# Mutations in a minibinder against an MPN domain-containing protein

The target is an MPN domain-containing protein from Bacteroidales.

Target sequence: MEITLLDSLKVSEVKLTYEPKVKVSERYKINSSKDCNYLLTLFCYDLSTIEYKESFKVMLLNNANKVLGVVNMSEGGTESAIVDIKQVAQACLLANATQAIISHNHPAGILTPSTYDDMTTEKIKKALALFDIKLMDHIIVSPERKSYYSYSDEGKL

Starting binder sequence: MTALEELYEYLREQGVDVELRENANGPRVVVRLNGHELQVAKAPEEMEPAEETAENLDYILRVDGIFVPISGGLEALFKRALEIVREMEAQ

Predicted starting complex, target first:
């Protein structure tokens, strides 16, 4: 994933550039934070970079919890990825998402949210709510494969 | 050798544009077919199937950002992937 802004503006086969050929009935439906973590760590976080740099992603969902896509928002240095909240909202609106799950990794493997993580989560939640888009969860993924932190599971959302 | 690694080796030997890539939760096979990119990973046993399916989840296919659950092993995976690619080309 090389260009996050271009990726967010390219709501690829889902909404704006062509009709996807995968019927909605055949798309994966998110049932739990555990399933979400598996999709993210199987397809969206490369082993070569997950211990090396932070990246921030938005999983876009419809009202039936069907995944519309995953957009890379940013990649940062060793301390934190900078998140442009306007681009998060833009991705949701362009895809006609009504729900979103955000995710990032901690390269050191610590799952506890930072103060920056909490502030960013609250800002995104409020921004999306203005458009009637529900932030369903924030998943912090770990290089330790099955380990993750879910804001929703821990009652912080 | 896992089934996914066997798939990778088979396709590579057939001259298919294929890559075995490691993500945080395991390997995936990336297939480039007719200008499309398809990715497949084995579903972990702990992963729950979609509410509308009762069958065990064997693989997950990703095509253009969309995740598709696959039951029925590698045969079902290949059949479904080829169907998707053919539908994309028919536009």
């Amino acid at each position: 994933m090389e260009i996050t802004l271009l990726d967010s503006l390219k709501v690829s086969e889902v909404k704006l550039t062509y009709e996807p050929k995968v019927k909605v009935s055949e798309r994966y439906k998110i049932n739990s934070s555990k399933d979400c973590n598996y999709l993210l760590t199987l397809f969206c976080y490369d082993l070569s970079t997950i211990e090396y740099k932070e990246s921030f992603k938005v999983m876009l969902l419809n009202n039936a919890n069907k995944v519309l896509g995953v957009v890379n928002m940013s990649e940062g240095g060793t301390e934190s990825a900078i998140v442009d909240i306007k681009q998060v909202a833009q991705a949701c609106l362009l895809a006609n998402a009504t729900q979103a799950i955000i995710s990032h990794n901690h390269p050191a493997g610590i799952l506890t949210p930072s103060t920056y993580d909490d502030m960013t989560t609250e800002k995104i939640k409020k921004a999306l709510a203005l458009f009637d888009i529900k932030l369903m969860d924030h998943i912090i993924v770990s290089p330790e494969r099955k380990s993750y932190y879910s804001y929703s599971d821990e009652g912080k959302l | 050798m896992t089934a996914l690694e066997e798939l990778y080796e088979y396709l590579r030997e057939q001259g298919v544009d294929v890559e075995l890539r490691e993500n945080a939760n395991g390997p995936r096979v990336v297939v480039r077919l007719n200008g499309h990119e398809l990715q497949v990973a084995k579903a972990p046993e702990e992963m729950e199937p979609a509410e509308e399916t009762a069958e065990n989840l064997d693989y997950i296919l990703r095509v253009d950002g969309i995740f598709v659950p696959i039951s029925g092993g590698l045969e079902a995976l290949f059949k479904r992937a080829l169907e998707i690619v053919r539908e994309m080309e028919a536009q």

All structures and outcomes here are computed predictions, not experimental measurements.

1. Problem: Binder A41 rests on target L42 and F43, binder P44 on target Y38 and L42, and binder R80 forms a salt bridge with target E26. Is the A41R+P44L+R80Q mutant predicted to bind more strongly than the start? Solution: No, it appears to bind far more weakly, so the start remains the current lead. The mutant cannot be placed reliably on the target. A long, charged arginine plausibly fits the hydrophobic patch poorly, but any of the mutations could contribute.

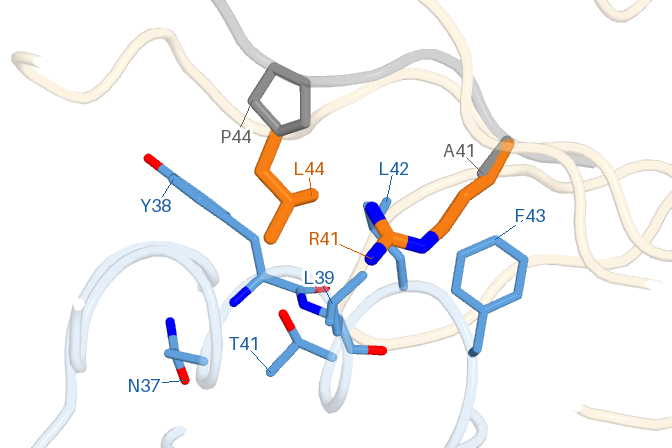
A41R+P44L laid onto the earlier pose near target Y38, L42 and F43, with old side chains gray, new ones orange and target residues blue. The close-ups each come from a single predicted structure, whose polar contacts are dashed; a bond that most other predictions lack is treated as absent in the text.

2. Problem: Binder strand residues E22 and I60 touch target L47 and the target L39/F43 pair, respectively. If E22Y+I60V were made, would it lose grip? Solution: Yes, its grip is predicted to loosen. Y22 only grazes target L47, while V60 keeps its partners. The shorter valine may fill the space less well, though its effect cannot be separated from the tyrosine's.

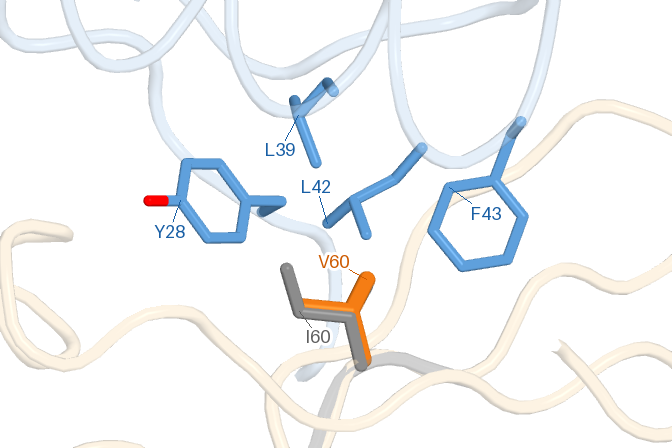
I60V beside target Y28, L39, L42 and F43.

3. Problem: In the binder's loops, V16 makes no lasting target contact, while M47 lies against target Y28, D35, Y38 and L39. Is the binder improved by V16E+M47L? Solution: It appears not; predicted binding hardly changes, and neither mutation is kept. E16 stays clear of the target, and L47 retains only target D35 and Y38. Leucine seems an adequate hydrophobic substitute despite its shorter reach.

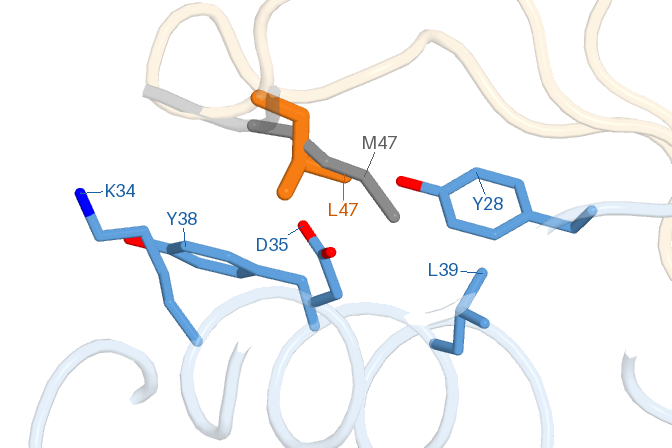
M47L among target Y28, D35, Y38 and L39.

4. Problem: Binder loop residue A50 only brushes target K29 and N31. Does A50N strengthen or weaken the complex? Solution: It strengthens the modelled complex, and this mutant becomes the current lead. N50 hydrogen-bonds to the backbone of target K29. The amide probably helps anchor the loop in a way that alanine's methyl group cannot.

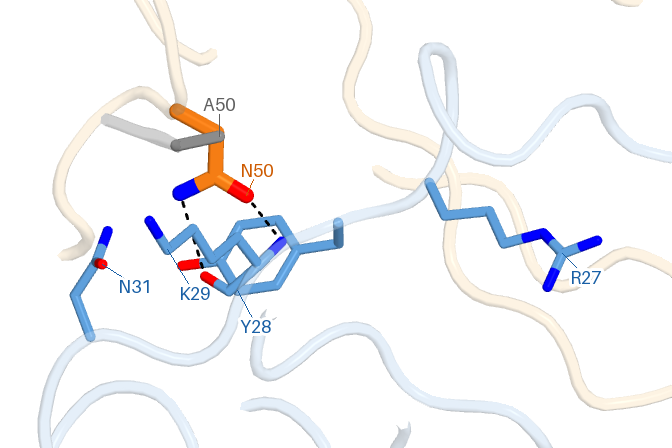
A50N near target R27, Y28, K29 and N31.

5. Problem: In the current lead, strand residue A41 sits against target F43. What is the expected binding outcome of A41S? Solution: Probably greatly diminished binding, so alanine stays. No dependable bound arrangement emerges. Serine adds only a hydroxyl, which suggests that the cost lies in burying a polar group against a hydrophobic surface.

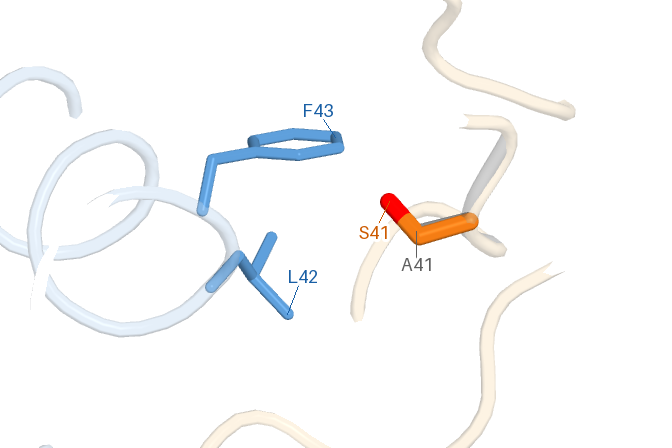
A41S laid onto the earlier pose beside target L42 and F43.

6. Problem: Binder strand residue R62 touches target F43 and hydrogen-bonds to its backbone, while binder loop residue G65 skims target V67, G69 and V70. Does R62A+G65T help or hurt? Solution: It helps predicted binding, and both mutations join A50N in the current lead. A62 still touches target F43. T65 settles against target G69 and V70 and hydrogen-bonds to the latter's backbone. The gain could come from these contacts, from removing a bulky charge beside a hydrophobic patch, or both.

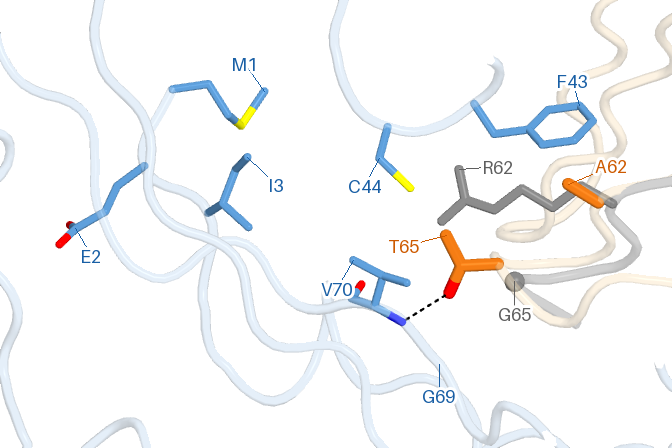
R62A+G65T with target F43, C44, G69 and V70.

7. Problem: Binder loop residue E46 touches target Y38, forms a salt bridge with target K146 and hydrogen-bonds through its backbone to target K34. Is E46D predicted to bind more strongly? Solution: No, it appears comparable and is not kept. D46 loses the salt bridge, retains the other contacts and adds a hydrogen bond to target Y38. The loss and gain may roughly cancel.

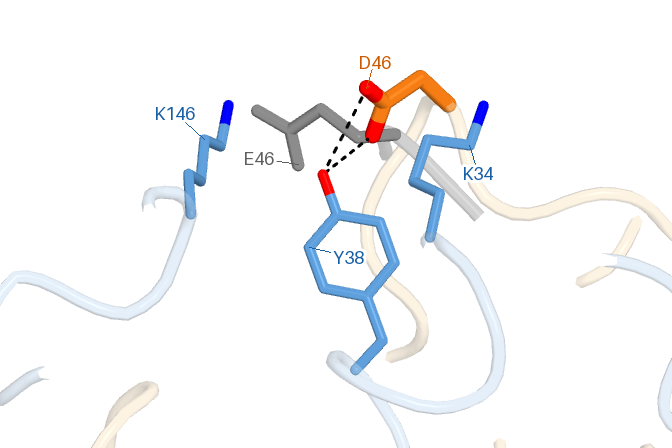
E46D among target K34, Y38 and K146.

8. Problem: Binder loop residue N25 touches target L42 and R145 and hydrogen-bonds to the backbone of target T41. If N25W were made, would it lose grip? Solution: No, its predicted grip stays about the same, and the current lead stands. W25 spreads over target T41, Y45, L47, I50, P143 and R145, hydrogen-bonding to the backbone of P143. The broader packing may merely repay the loss of the original hydrogen bonds.

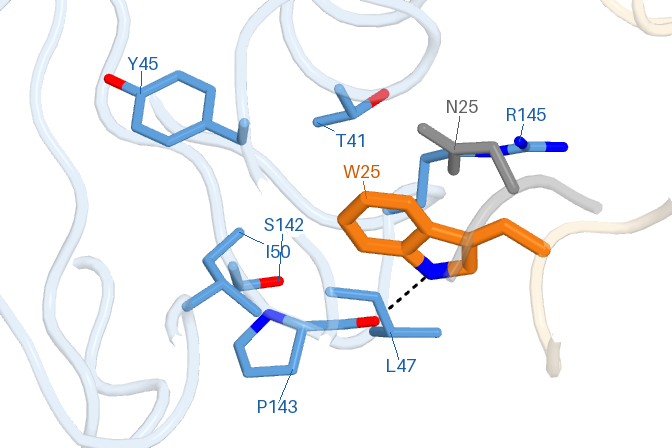
N25W with target T41, Y45, L47, I50, P143 and R145.

9. Problem: Binder G35 has no stable target contact, binder M47 meets target Y28, D35, Y38 and L39, and binder strand residue I66 meets target V22 and R27. Is the binder improved by G35D+M47W+I66Y? Solution: It appears not; predicted binding worsens sharply. Binder D35 remains off the interface. W47 hydrogen-bonds to target Y28 and D35, and Y66 to the backbone of target K21, but binder E46 no longer rests on target Y38. The larger rings may strain the fit, although no single mutation can be blamed.

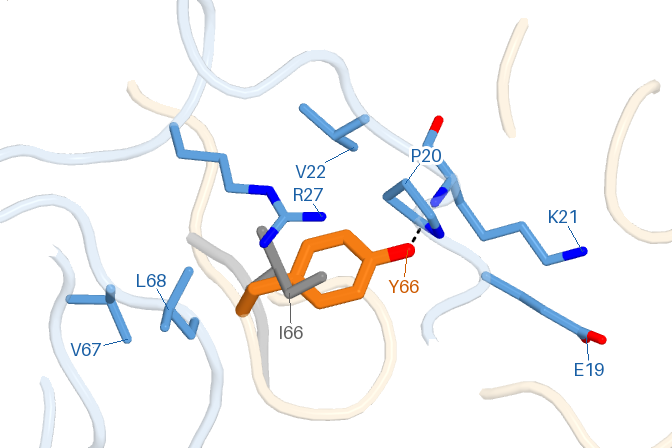
I66Y near target P20, K21, V22 and R27.

10. Problem: Binder strand residue Q39 touches target F43 and hydrogen-bonds to its backbone, while binder I60 covers target L39 and F43. Does Q39L+I60S strengthen or weaken the complex? Solution: It greatly weakens the predicted complex. The new leucine touches target F43 without the hydrogen bond. S60 hydrogen-bonds to target Y38, but both it and binder M47 lose target L39. Poorer hydrophobic coverage is a likely cause, perhaps compounded by the lost glutamine bond.

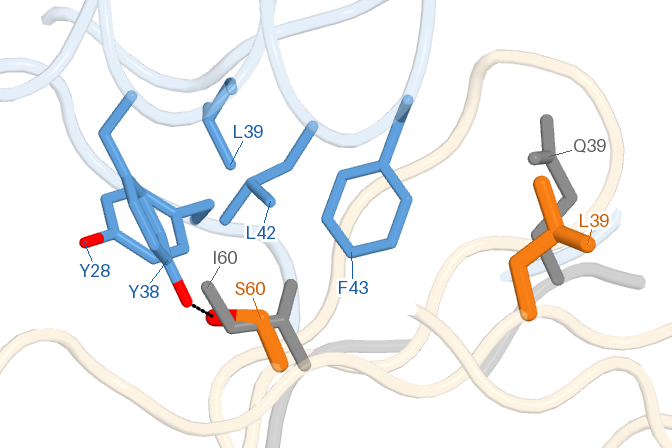
Q39L+I60S beside target Y38, L39, L42 and F43.

11. Problem: Binder A62 touches target F43 from within a strand. What is the expected binding outcome of A62P? Solution: Probably much weaker binding. P62 still meets target F43, but contacts elsewhere with target Y18, K21 and Y38 are lost. Proline lacks a backbone NH and restricts backbone angles, so it may distort the binder's sheet.

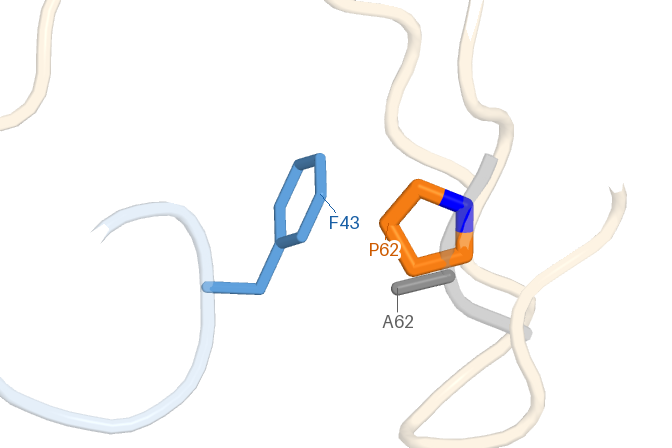
A62P next to target F43.

12. Problem: Binder loop residue G26 has no consistent partner on the target. Does G26N help or hurt? Solution: Neither, by prediction, so glycine stays. N26 touches target L42 and hydrogen-bonds to its backbone, while binder E46 loses its backbone bond to target K34. A local gain may be offset elsewhere in the interface.

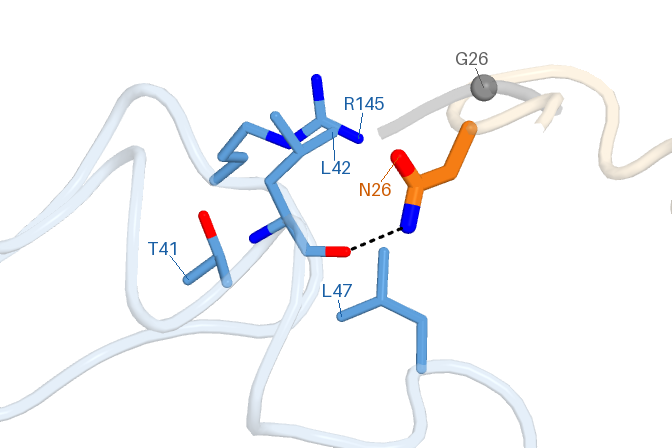
G26N near target T41, L42, L47 and R145.

13. Problem: Binder loop residue P44 lies against target Y38. Is P44F predicted to bind more strongly? Solution: No, it appears to bind more weakly. F44 scarcely reaches target Y38, the binder shifts, and binder E46 trades its earlier contacts for a salt bridge with target K34. Proline's compact, rigid ring probably holds this loop in a shape that suits the target helix.

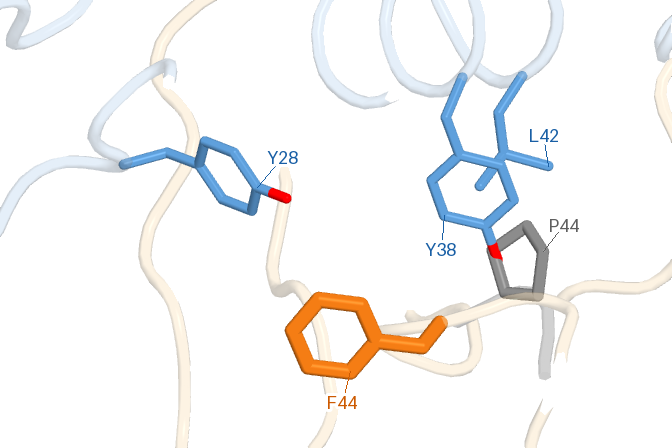
P44F with target Y28, Y38 and L42.

14. Problem: Binder loop residue A24 grazes target L47 and R145, binder strand residue V68 touches target V22, and binder helix residue E87 touches target K21. If A24Y+V68R+E87Y were made, would it lose grip? Solution: Yes, its grip is expected to loosen. Y24 meets target D46 and L47 and hydrogen-bonds to the backbone of target T41. R68 leaves target V22 for a salt bridge with target E26, and Y87 stays on target K21. Swapping hydrophobic packing for a charge pair may be a poor trade, but that change is not tested alone.

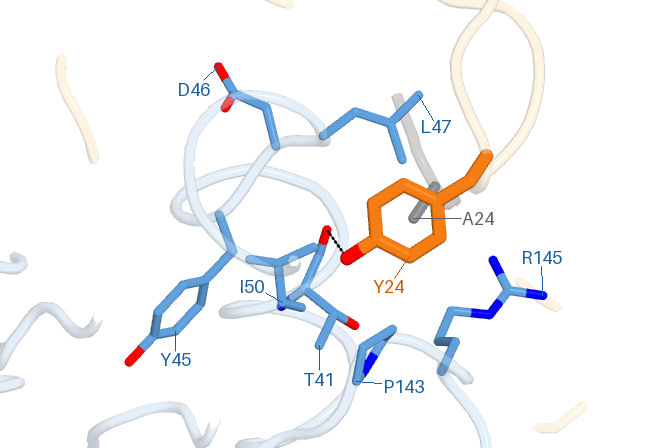
A24Y among target T41, D46, L47 and R145.

15. Problem: Binder strand residue P69 rests on target Y28. Is the binder improved by P69L? Solution: It appears not; computed binding worsens. L69 keeps the same partner, so the local contacts do not explain the decline. Binder E48 now sits near the like charge of target D35, a possible cost, though it also gains a backbone hydrogen bond there.

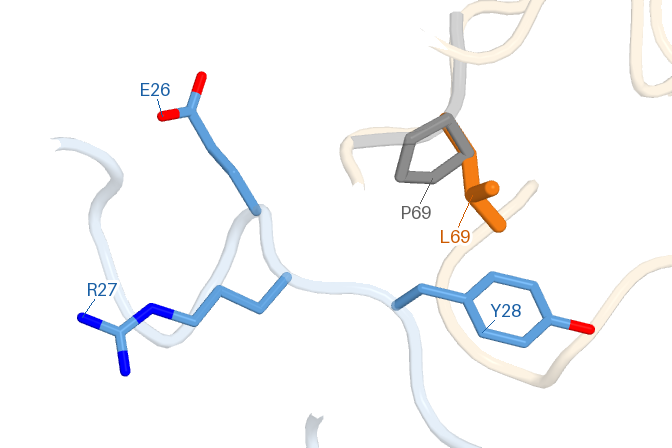
P69L beside target E26, R27 and Y28.

16. Problem: Binder A41 touches target L42 and F43. In a binder helix, R80 pairs with target E26 and hydrogen-bonds to the backbone of target K21, which binder E87 also touches. Does A41V+R80K+E87Y strengthen or weaken the complex? Solution: It strengthens the predicted complex, and all three mutations enter the current lead. V41 and Y87 keep the old partners, K80 keeps only the salt bridge, and binder I60 and F67 gain packing against target Y28. Valine may fill the hydrophobic patch better than alanine, but the credit belongs to the combination.

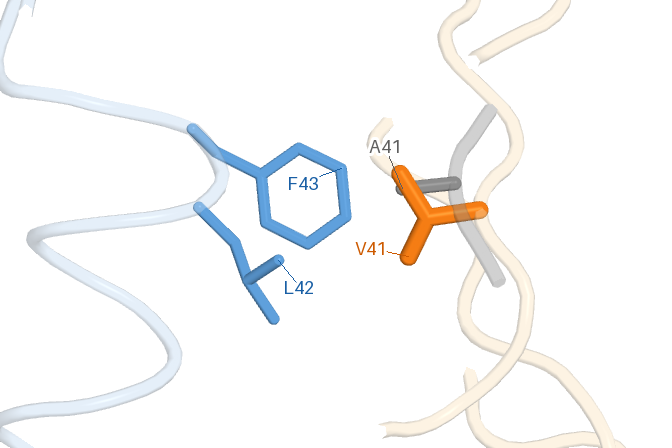
A41V against target L42 and F43.

17. Problem: Binder strand residue F67 pairs backbone to backbone with target Y28 and nestles among target Y28, L39, F43, V67 and V70. What is the expected binding outcome of F67M? Solution: Probably diminished binding. M67 preserves the backbone hydrogen bond, but its side chain reaches only target L39 and F43. The broad aromatic ring seems to fill this hydrophobic site better than a slender, flexible chain.

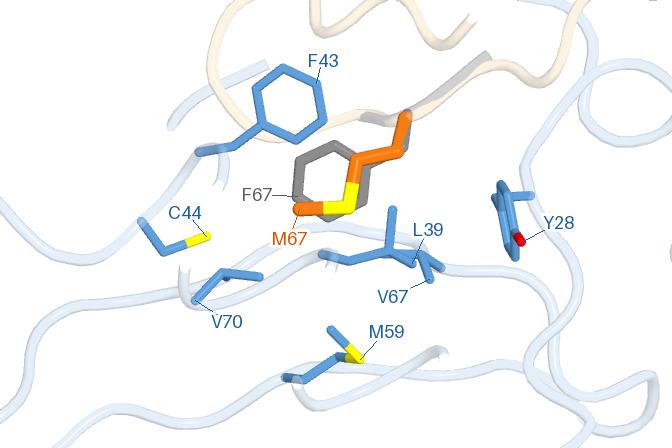
F67M among target Y28, L39, F43, V67 and V70.

18. Problem: Binder M47 touches target Y28, Y38 and L39, and binder I60 touches target Y28, L39 and F43. Does M47F+I60F help or hurt? Solution: It hurts predicted binding badly. Both rings keep those partners, and F47 adds target D35. However, binder P44 loses target Y38, and binder L57 and F67 lose their packing on target Y28. One or both rings probably crowd out their neighbours.

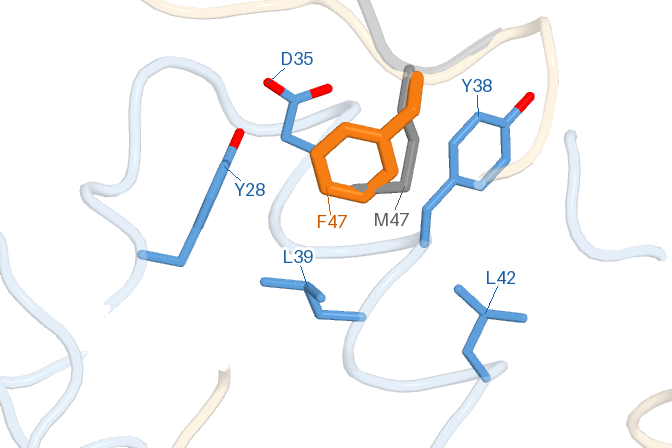
M47F with target Y28, D35, Y38 and L39.

The best design overall is mutant 16, which carries A41V+A50N+R62A+G65T+R80K+E87Y and is predicted to bind far better than the start.

Final binder sequence: MTALEELYEYLREQGVDVELRENANGPRVVVRLNGHELQVVKAPEEMEPNEETAENLDYILAVDTIFVPISGGLEALFKKALEIVRYMEAQ

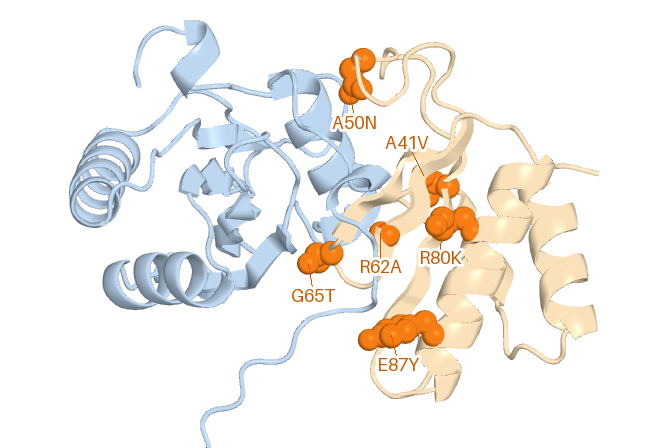
The whole final complex, with the target pale blue, the binder pale orange and side chains that differ from the start as orange spheres.

The predictions favor a closely fitted hydrophobic face over target Y28, L39, L42 and F43. On the binder, that means a small nonpolar residue at 41, isoleucine at 60 and phenylalanine at 67, with methionine or leucine at 47. Binder prolines 44 and 69, against target Y38 and Y28 respectively, fare better than the replacements tried.

Around this core, the predictions favor short polar side chains that hydrogen-bond to the target backbone: binder N50 to target K29 and, in combination with binder A62, T65 to target V70. The best design also keeps a positive charge at binder position 80 opposite target E26. Binder positions 25, 26 and 46 tolerate the mutations tried without benefiting from them.

The predictions disfavor a polar residue at binder position 41 and proline in the strand at 62. Mutants with an aromatic ring at 47, or a smaller or larger residue at 60, also fare poorly, though these always carry other mutations. Extra contacts alone do not ensure better predicted binding, particularly when they displace existing ones.